The target is a thioesterase superfamily protein from Gammaproteobacteria, possibly a single domain of it. Its binding site combines an exposed strand and the loop that follows it, the start of a nearby helix, and one face of the C-terminal helix.

Target sequence: MTERIKKKAEEIETWNFVFPNQSNPYGNMFGGELLAIMDTTAAMAAIRYAEKTVSTASVERVIFKKPIFVGDRIKTVAKVVLVGRTSMMVRTDVFVDKGGAEGDVLSTTAHFTLVAFDEERVPSEVPELIIETDKEKKQSELAQQIKDHVGRREVRIKEVVEKWK

Starting minibinder, 85 residues: SPFDFDIDLDDAMDFFLELLLKNRDGEEFTDEEKERLKEIMDVFGVEFDTDDDNELAKLSHQMLFALMAADKGEGINAALRKRFN

Computed backbone of the complex, before any changes:
Amino acid sequence: MTERIKKKAEEIETWNFVFPNQSNPYGNMFGGELLAIMDTTAAMAAIRYAEKTVSTASVERVIFKKPIFVGDRIKTVAKVVLVGRTSMMVRTDVFVDKGGAEGDVLSTTAHFTLVAFDEERVPSEVPELIIETDKEKKQSELAQQIKDHVGRREVRIKEVVEKWK
Amino acid sequence: SPFDFDIDLDDAMDFFLELLLKNRDGEEFTDEEKERLKEIMDVFGVEFDTDDDNELAKLSHQMLFALMAADKGEGINAALRKRFN
């Protein structure tokens, strides 16, 4: 009989410079460094939504569209787009700030799954997601498709690696 | 490096899996497969100087497990560091 709270997701935005120690000798930012920034920004969005401690459980559908170079300014945008009982899927996009009339150029996108925890480190319920716009609906539908594929890849990887040994 | 291309990590994981199976079956990697492997490794800053299929399979296995660890919420830099120097 306990009614679950409903809540709109807030968009969280972070900005970073790309430094040489985050890049290869040709000036391309390492994908691992980029994912770490995305994970942190996704966690901020999830914490704001759940209003409690979170932990990243997985990342899915990471797509690197364009390289990022030393000296670039990047904008990371994260928003909760789908929720389960204790979990949140956070769409996270990275844009390169070209400045001027060119605007922001999408470089990378990923979906992070985070789980909320209470003070006793037990998975804890999150609010139900309010979806109002067509854009939000499309984002939620994509996240659901991604979620439906989670798990099958892990089983296949385990089987292949055993055969490879 | 001026590479404009989409790299989908799910596709990359499937690619690494296929290389492991080819290696186990004794099939040689094609030049196209070796070039694709290098493209993906460059994204993560993993350098190598080998054309040997057995060594490339080992690299594929290491990268696959680093990506799986990150996929399960491990920090991506920590996962890469554990498997590459």
């Amino acid at each position: 009989m306990t009614e679950r709270i409903k809540k709109k997701a807030e968009e969280i935005e972070t900005w970073n410079f790309v430094f040489p120690n985050q890049s290869n000798p040709y000036g391309n930012m390492f994908g691992g460094e980029l994912l770490a920034i995305m994970d942190t920004t996704a966690a901020m969005a999830a914490i704001r939504y759940a209003e409690k401690t979170v932990s990243t459980a997985s990342v899915e559908r990471v797509i690197f569209k364009k390289p990022i170079f030393v000296g670039d300014r990047i904008k990371t945008v994260a928003k909760v787009v789908l929720v389960g009982r204790t979990s949140m899927m956070v769409r996270t996009d990275v844009f390169v700030d070209k400045g001027g009339a060119e605007g922001d150029v999408l470089s990378t996108t990923a979906h992070f799954t985070l789980v909320a925890f209470d003070e006793e480190r037990v998975p804890s319920e999150v609010p139900e997601l309010i979806i109002e716009t067509d854009k939000e609906k499309k984002q939620s539908e994509l996240a659901q498709q991604i979620k439906d594929h989670v798990g099958r890849r892990e089983v296949r990887i385990k089987e292949v690696v055993e055969k490879w040994k | 490096s001026p590479f404009d291309f989409d790299i989908d990590l799910d596709d990359a994981m499937d690619f690494f899996l296929e290389l492991l199976l080819k290696n186990r079956d004794g099939e040689e990697f094609t030049d196209e497969e070796k070039e694709r492997l290098k493209e993906i490794m460059d994204v993560f800053g993993v350098e190598f100087d080998t054309d040997d299929d057995n060594e490339l399979a080992k690299l594929s296995h290491q990268m696959l497990f680093a990506l799986m660890a990150a996929d399960k919420g491990e920090g991506i830099n920590a996962a890469l560091r554990k498997r590459f120097n």

The binder makes backbone hydrogen bonds along the target's A57 to F64 stretch, covers target G31 and G32, and lays its first and third helices against the target helix from R153 to W164. All structures and binding effects described here are computed, not measured. Each candidate is made from, and compared with, the reference, meaning the best design so far.

## Candidate 1: F44S

F44, in the binder's second helix, rests against target G31, G32 and F64. The thing to know about F44S is that it is predicted to weaken the interaction. The variant cannot be placed reliably on the target. Glycines leave room for a large ring to approach the backbone, and serine probably leaves that space unfilled.

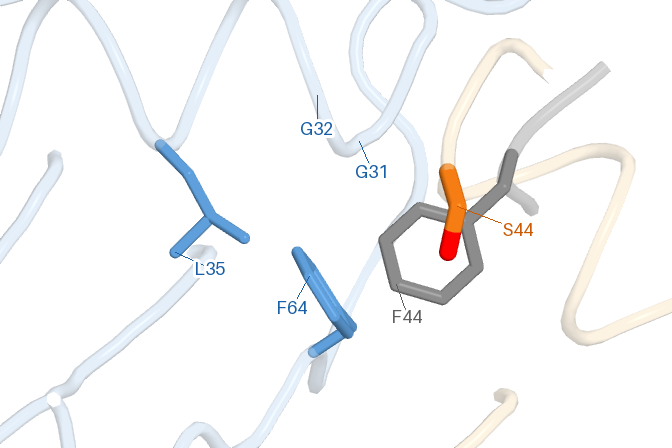
F44S beside target G31, G32, L35 and F64, with the old side chain gray, the new one orange and target residues blue. Here and below, any dashes link polar atoms that lie close in one sampled model; the description keeps to bonds found in a majority of the models.

## Candidate 2: L20W

L20, in the binder's first helix, touches target W164. L20W likely makes the design a looser binder than the reference, according to the model. No dependable bound arrangement emerges. The indole may simply be too bulky for the space that leucine occupies.

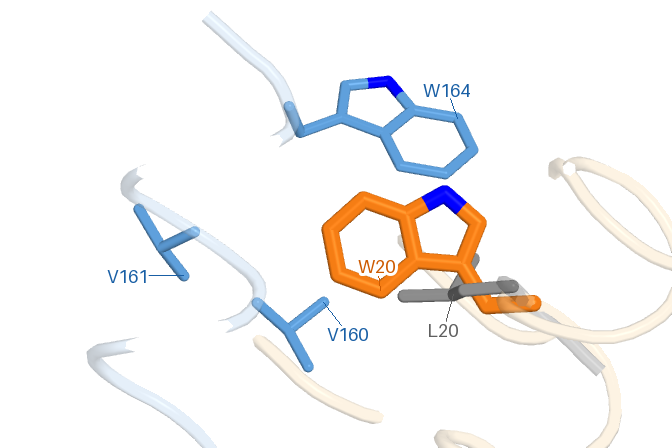
L20W with target V160, V161 and W164.

## Candidate 3: D10L

Binder D10, in the first helix, lies against target R153 and forms a salt bridge with it, but also sits near the like charge of target E60. From what the model says, D10L likely diminishes binding. Its contacts are uncertain, though losing the salt bridge plausibly costs more than relieving the repulsion returns.

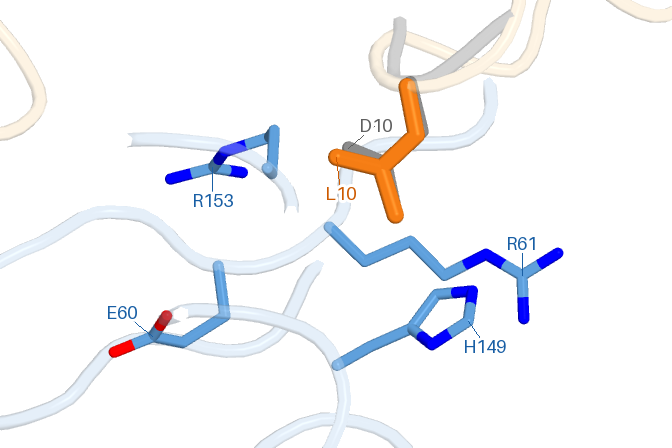
D10L among target E60, R61, H149 and R153.

## Candidate 4: L80Q

L80, in the binder's fourth helix, only grazes target G32. The L80Q change seems to do nothing to predicted binding, and it is not kept. Glutamine finds no lasting partner, while binder I76 trades contact with target G32 for target D39. Position 80 appears peripheral.

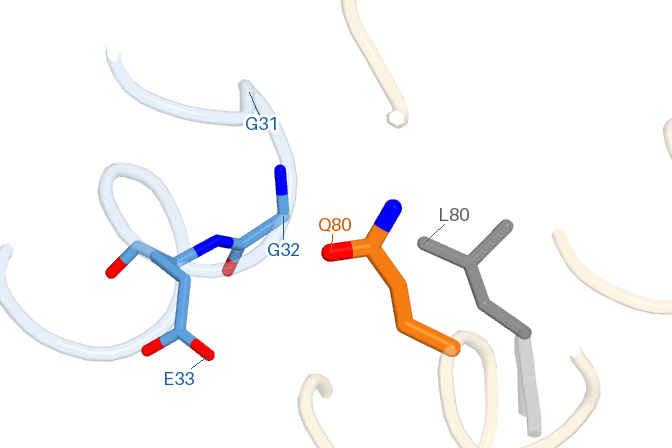
L80Q near target G31, G32 and E33.

## Candidate 5: D10E

D10E lengthens the binder acid that pairs with target R153 and neighbours target E60. The mutation is predicted to weaken the interaction, and the complex is no longer well defined. Since leucine also fares worse, the position probably needs both negative charge and the short reach of aspartate.

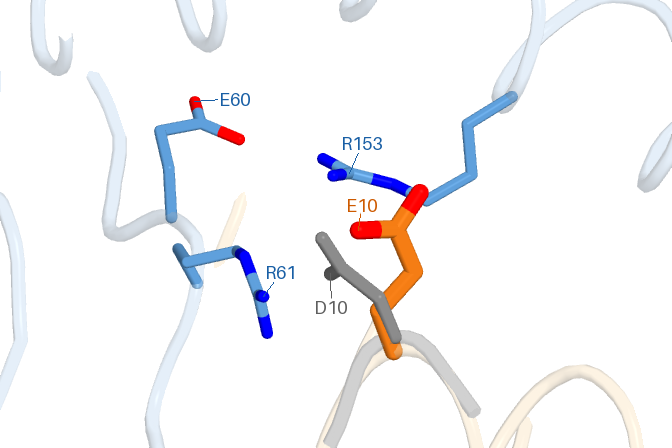
D10E with target E60, R61 and R153.

## Candidate 6: H61M

H61, in the binder's third helix, sits against target V161 and W164. As modelled, H61M likely makes the binder neither tighter nor looser, so the reference stands. Methionine touches the same residues, suggesting that filling the space matters more than histidine's polarity. Elsewhere, binder N77 meets target G32, and binder D71 loses its backbone hydrogen bond to target V59.

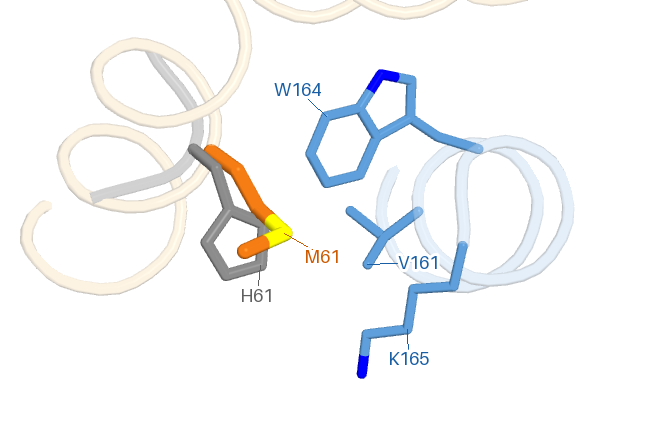
H61M beside target V161, W164 and K165.

## Candidate 7: L20F

L20F puts a phenyl ring where the binder's leucine meets target W164. The model suggests that this diminishes binding, and it offers no trustworthy placement. With both tryptophan and phenylalanine disfavoured, the site seems to suit a compact aliphatic group. An aromatic neighbour does not guarantee room for ring stacking.

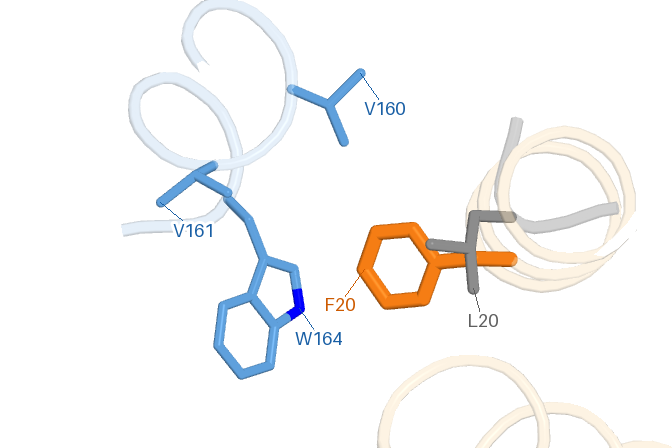
L20F with target V160, V161 and W164.

## Candidate 8: S1D+N23Y

The binder's terminal S1 has no regular contact with the target, whereas N23, in its first helix, hydrogen bonds to target W164. The S1D+N23Y change seems to hurt predicted binding. The bound geometry is unresolved. Loss of the asparagine's hydrogen bond is a reasonable explanation, but neither mutation is tested alone.

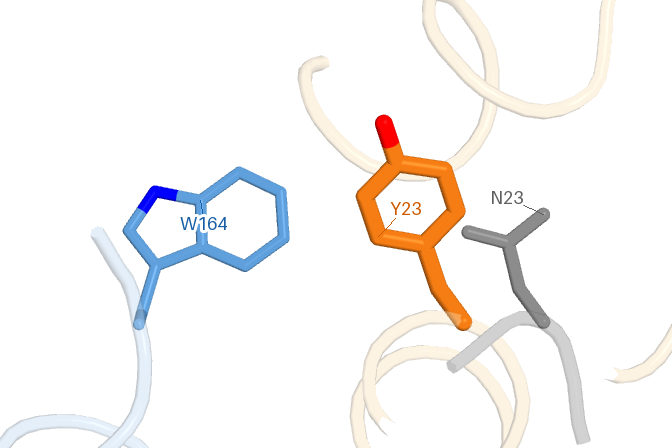
N23Y next to target W164.

## Candidate 9: N23W+K72I

This pair replaces binder N23, the hydrogen bond partner of target W164, and binder K72, which forms a salt bridge from the third helix to target E154. N23W+K72I is expected to weaken the interaction. The model settles on no convincing complex. Both mutations exchange a polar partner for a largely hydrophobic group, and either or both could be responsible.

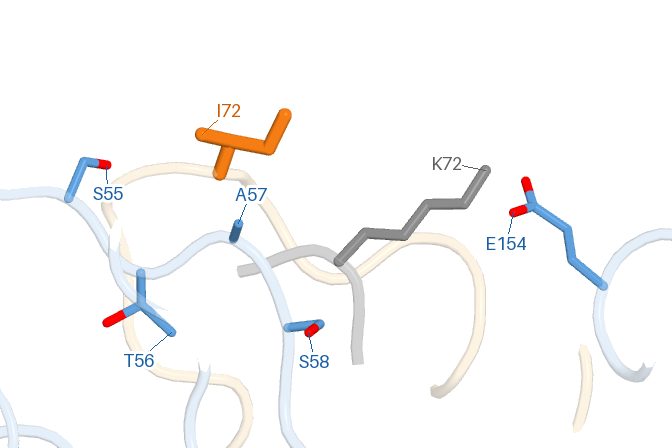
K72I, with the variant laid onto the earlier design's pose, near target S55, T56, A57, S58 and E154.

## Candidate 10: D8L

D8, in the binder's N-terminal loop, forms a salt bridge with target R61 and touches target I63. By prediction, D8L likely gives a looser binder than the reference. Its position on the target is in doubt. Leucine cannot pair with arginine, and it may also serve less well than aspartate just ahead of a helix.

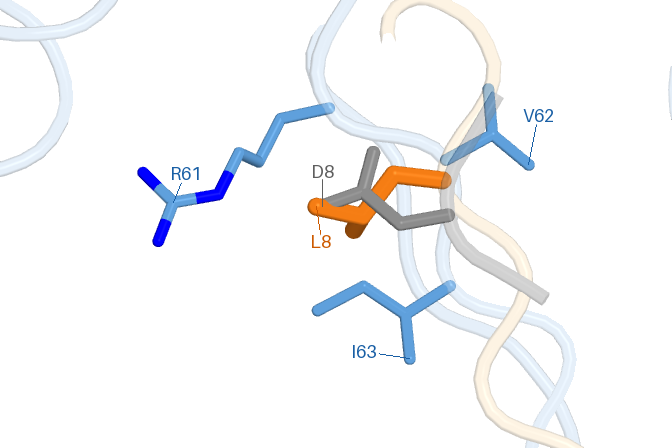
D8L alongside target R61, V62 and I63.

## Candidate 11: V43F

V43, in the binder's second helix, touches target F64 and makes a backbone hydrogen bond with target G31. From what the model says, V43F likely enhances binding, and this candidate becomes the reference.

Phenylalanine keeps both interactions and also presses against target G31, probably covering surface that valine is too short to reach. The predicted gain comes even though binder D8 loses its salt bridge to target R61 and binder F44 loses contact with target F64.

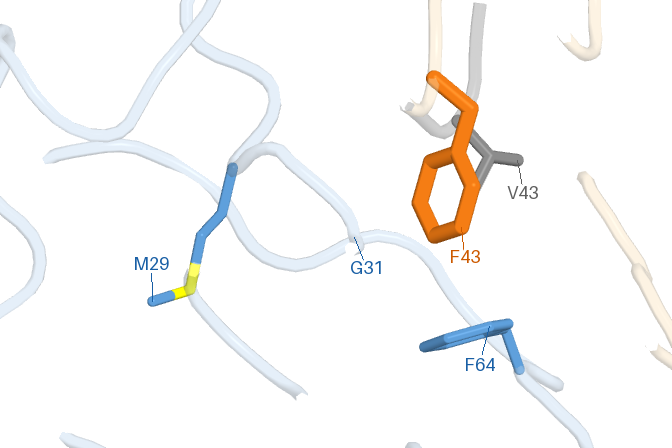
V43F with target M29, G31 and F64.

## Candidate 12: L21E+D71M

L21, in the binder's first helix, touches target V160. D71, in its third, makes a backbone hydrogen bond with target V59 but holds its charge close to target E60. The L21E+D71M change seems to help predicted binding, and both mutations join V43F in the reference.

Binder E21 keeps the contact with target V160 and adds a salt bridge to target R156. Binder M71 keeps the backbone bond and lies against target V59 and E60. One mutation thus appears to add an attraction and the other to remove a repulsion, though their shares cannot be separated.

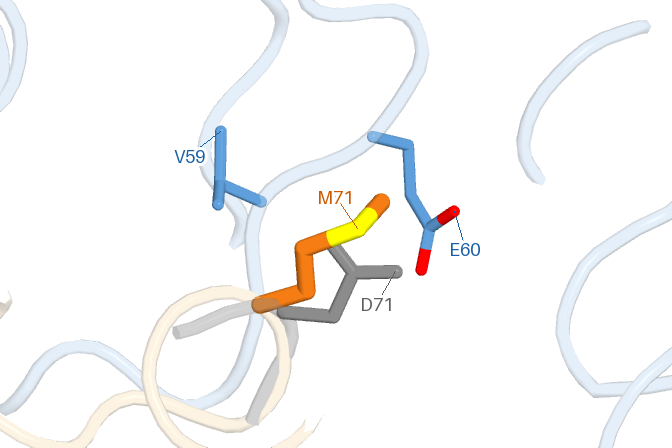
D71M beside target V59 and E60.

## Candidate 13: D6E

D6, in the binder's N-terminal loop, makes only glancing contact with target I63, F64 and K65. The thing to know about D6E is that it is predicted to strengthen the interaction greatly. It is carried forward in the new reference.

Glutamate settles against target I63, binder F5 gains contact with target F64 and K65, and binder F44 regains target F64. Binder M71 and K72 lose their packing against target E60 and E154, respectively. The extra methylene may help seat the whole loop, although these contacts only partly explain so large an effect.

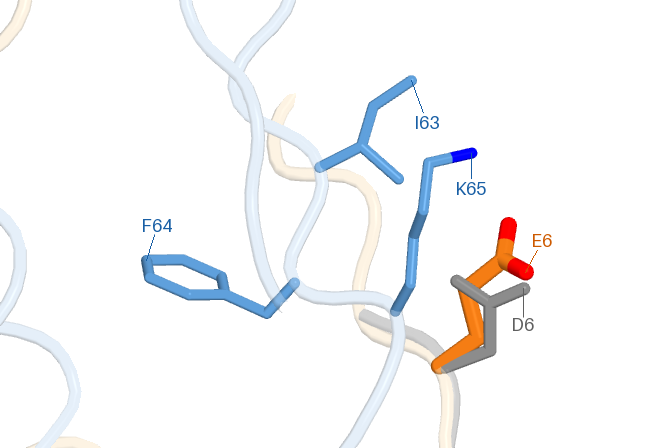
D6E with target I63, F64 and K65.

## Candidate 14: G73R

G73, in the loop after the binder's third helix, brushes target T56, A57 and S58. In the model, G73R likely makes the binder looser than the reference, and it is set aside.

Arginine rests on target A57, binder M68 reaches target E154, and binder N77 touches target G32 and hydrogen bonds to target E33. These added contacts do not explain the decline. The turn may depend on backbone angles that glycine adopts most easily.

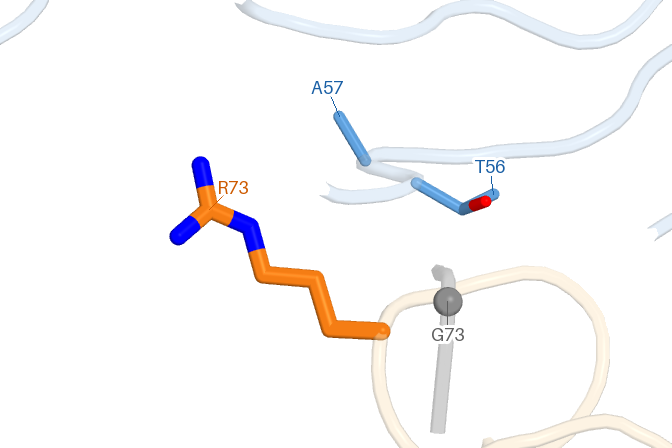
G73R near target T56 and A57.

## Candidate 15: F43L

Binder F43 covers target G31 and F64 and holds a backbone hydrogen bond to that glycine. From what the model says, F43L likely has no appreciable effect on binding, so phenylalanine stays.

Leucine preserves these contacts. Binder F5 loses touch with target F64, K65 and K66, while binder E6 meets target K65, binder L17 meets target R153, and binder D8 recovers its salt bridge to target R61. Position 43 appears to reward hydrophobic reach beyond that of valine, with no need for a ring.

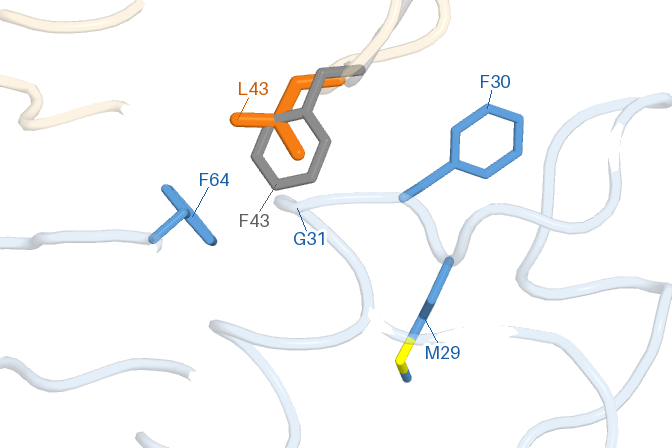
F43L among target M29, F30, G31 and F64.

The best design overall is candidate 13, which carries D6E+L21E+V43F+D71M. It is predicted to bind far better than the start, and its interface is modelled with confidence.

Final sequence: SPFDFEIDLDDAMDFFLELLEKNRDGEEFTDEEKERLKEIMDFFGVEFDTDDDNELAKLSHQMLFALMAAMKGEGINAALRKRFN

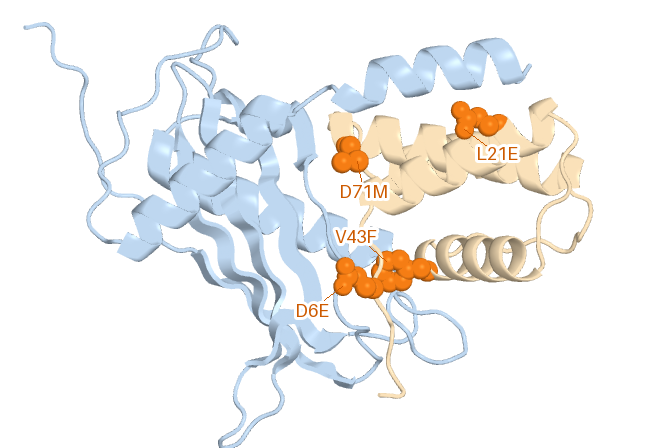
The whole final complex, with the target pale blue, the binder pale orange and the side chains that differ from the start as orange spheres.

Against this target, the predictions favor backbone pairing supported by hydrophobic cover. Binder I7, L9 and M71 hydrogen bond to the backbone of target F64, V62 and V59, respectively. Around target G31 and F64, the binder does best with phenylalanine at 44 and phenylalanine or leucine at 43, and glutamate is strongly preferred to aspartate at 6, beside target I63. Binder L17, L20, H61, L64, F65 and M68 cover the nonpolar face of the target's C-terminal helix, with methionine an equal alternative at 61.

The predictions also favor well-placed polar groups on the binder: aspartate at 8, aspartate at 10 facing target R153 and, on the evidence of paired mutations only, N23, K72, and glutamate at 21 together with uncharged methionine at 71. They disfavor aromatic bulk at binder position 20, serine at 44, leucine at 8 or 10, a longer acid at 10, and arginine in place of the loop glycine at 73.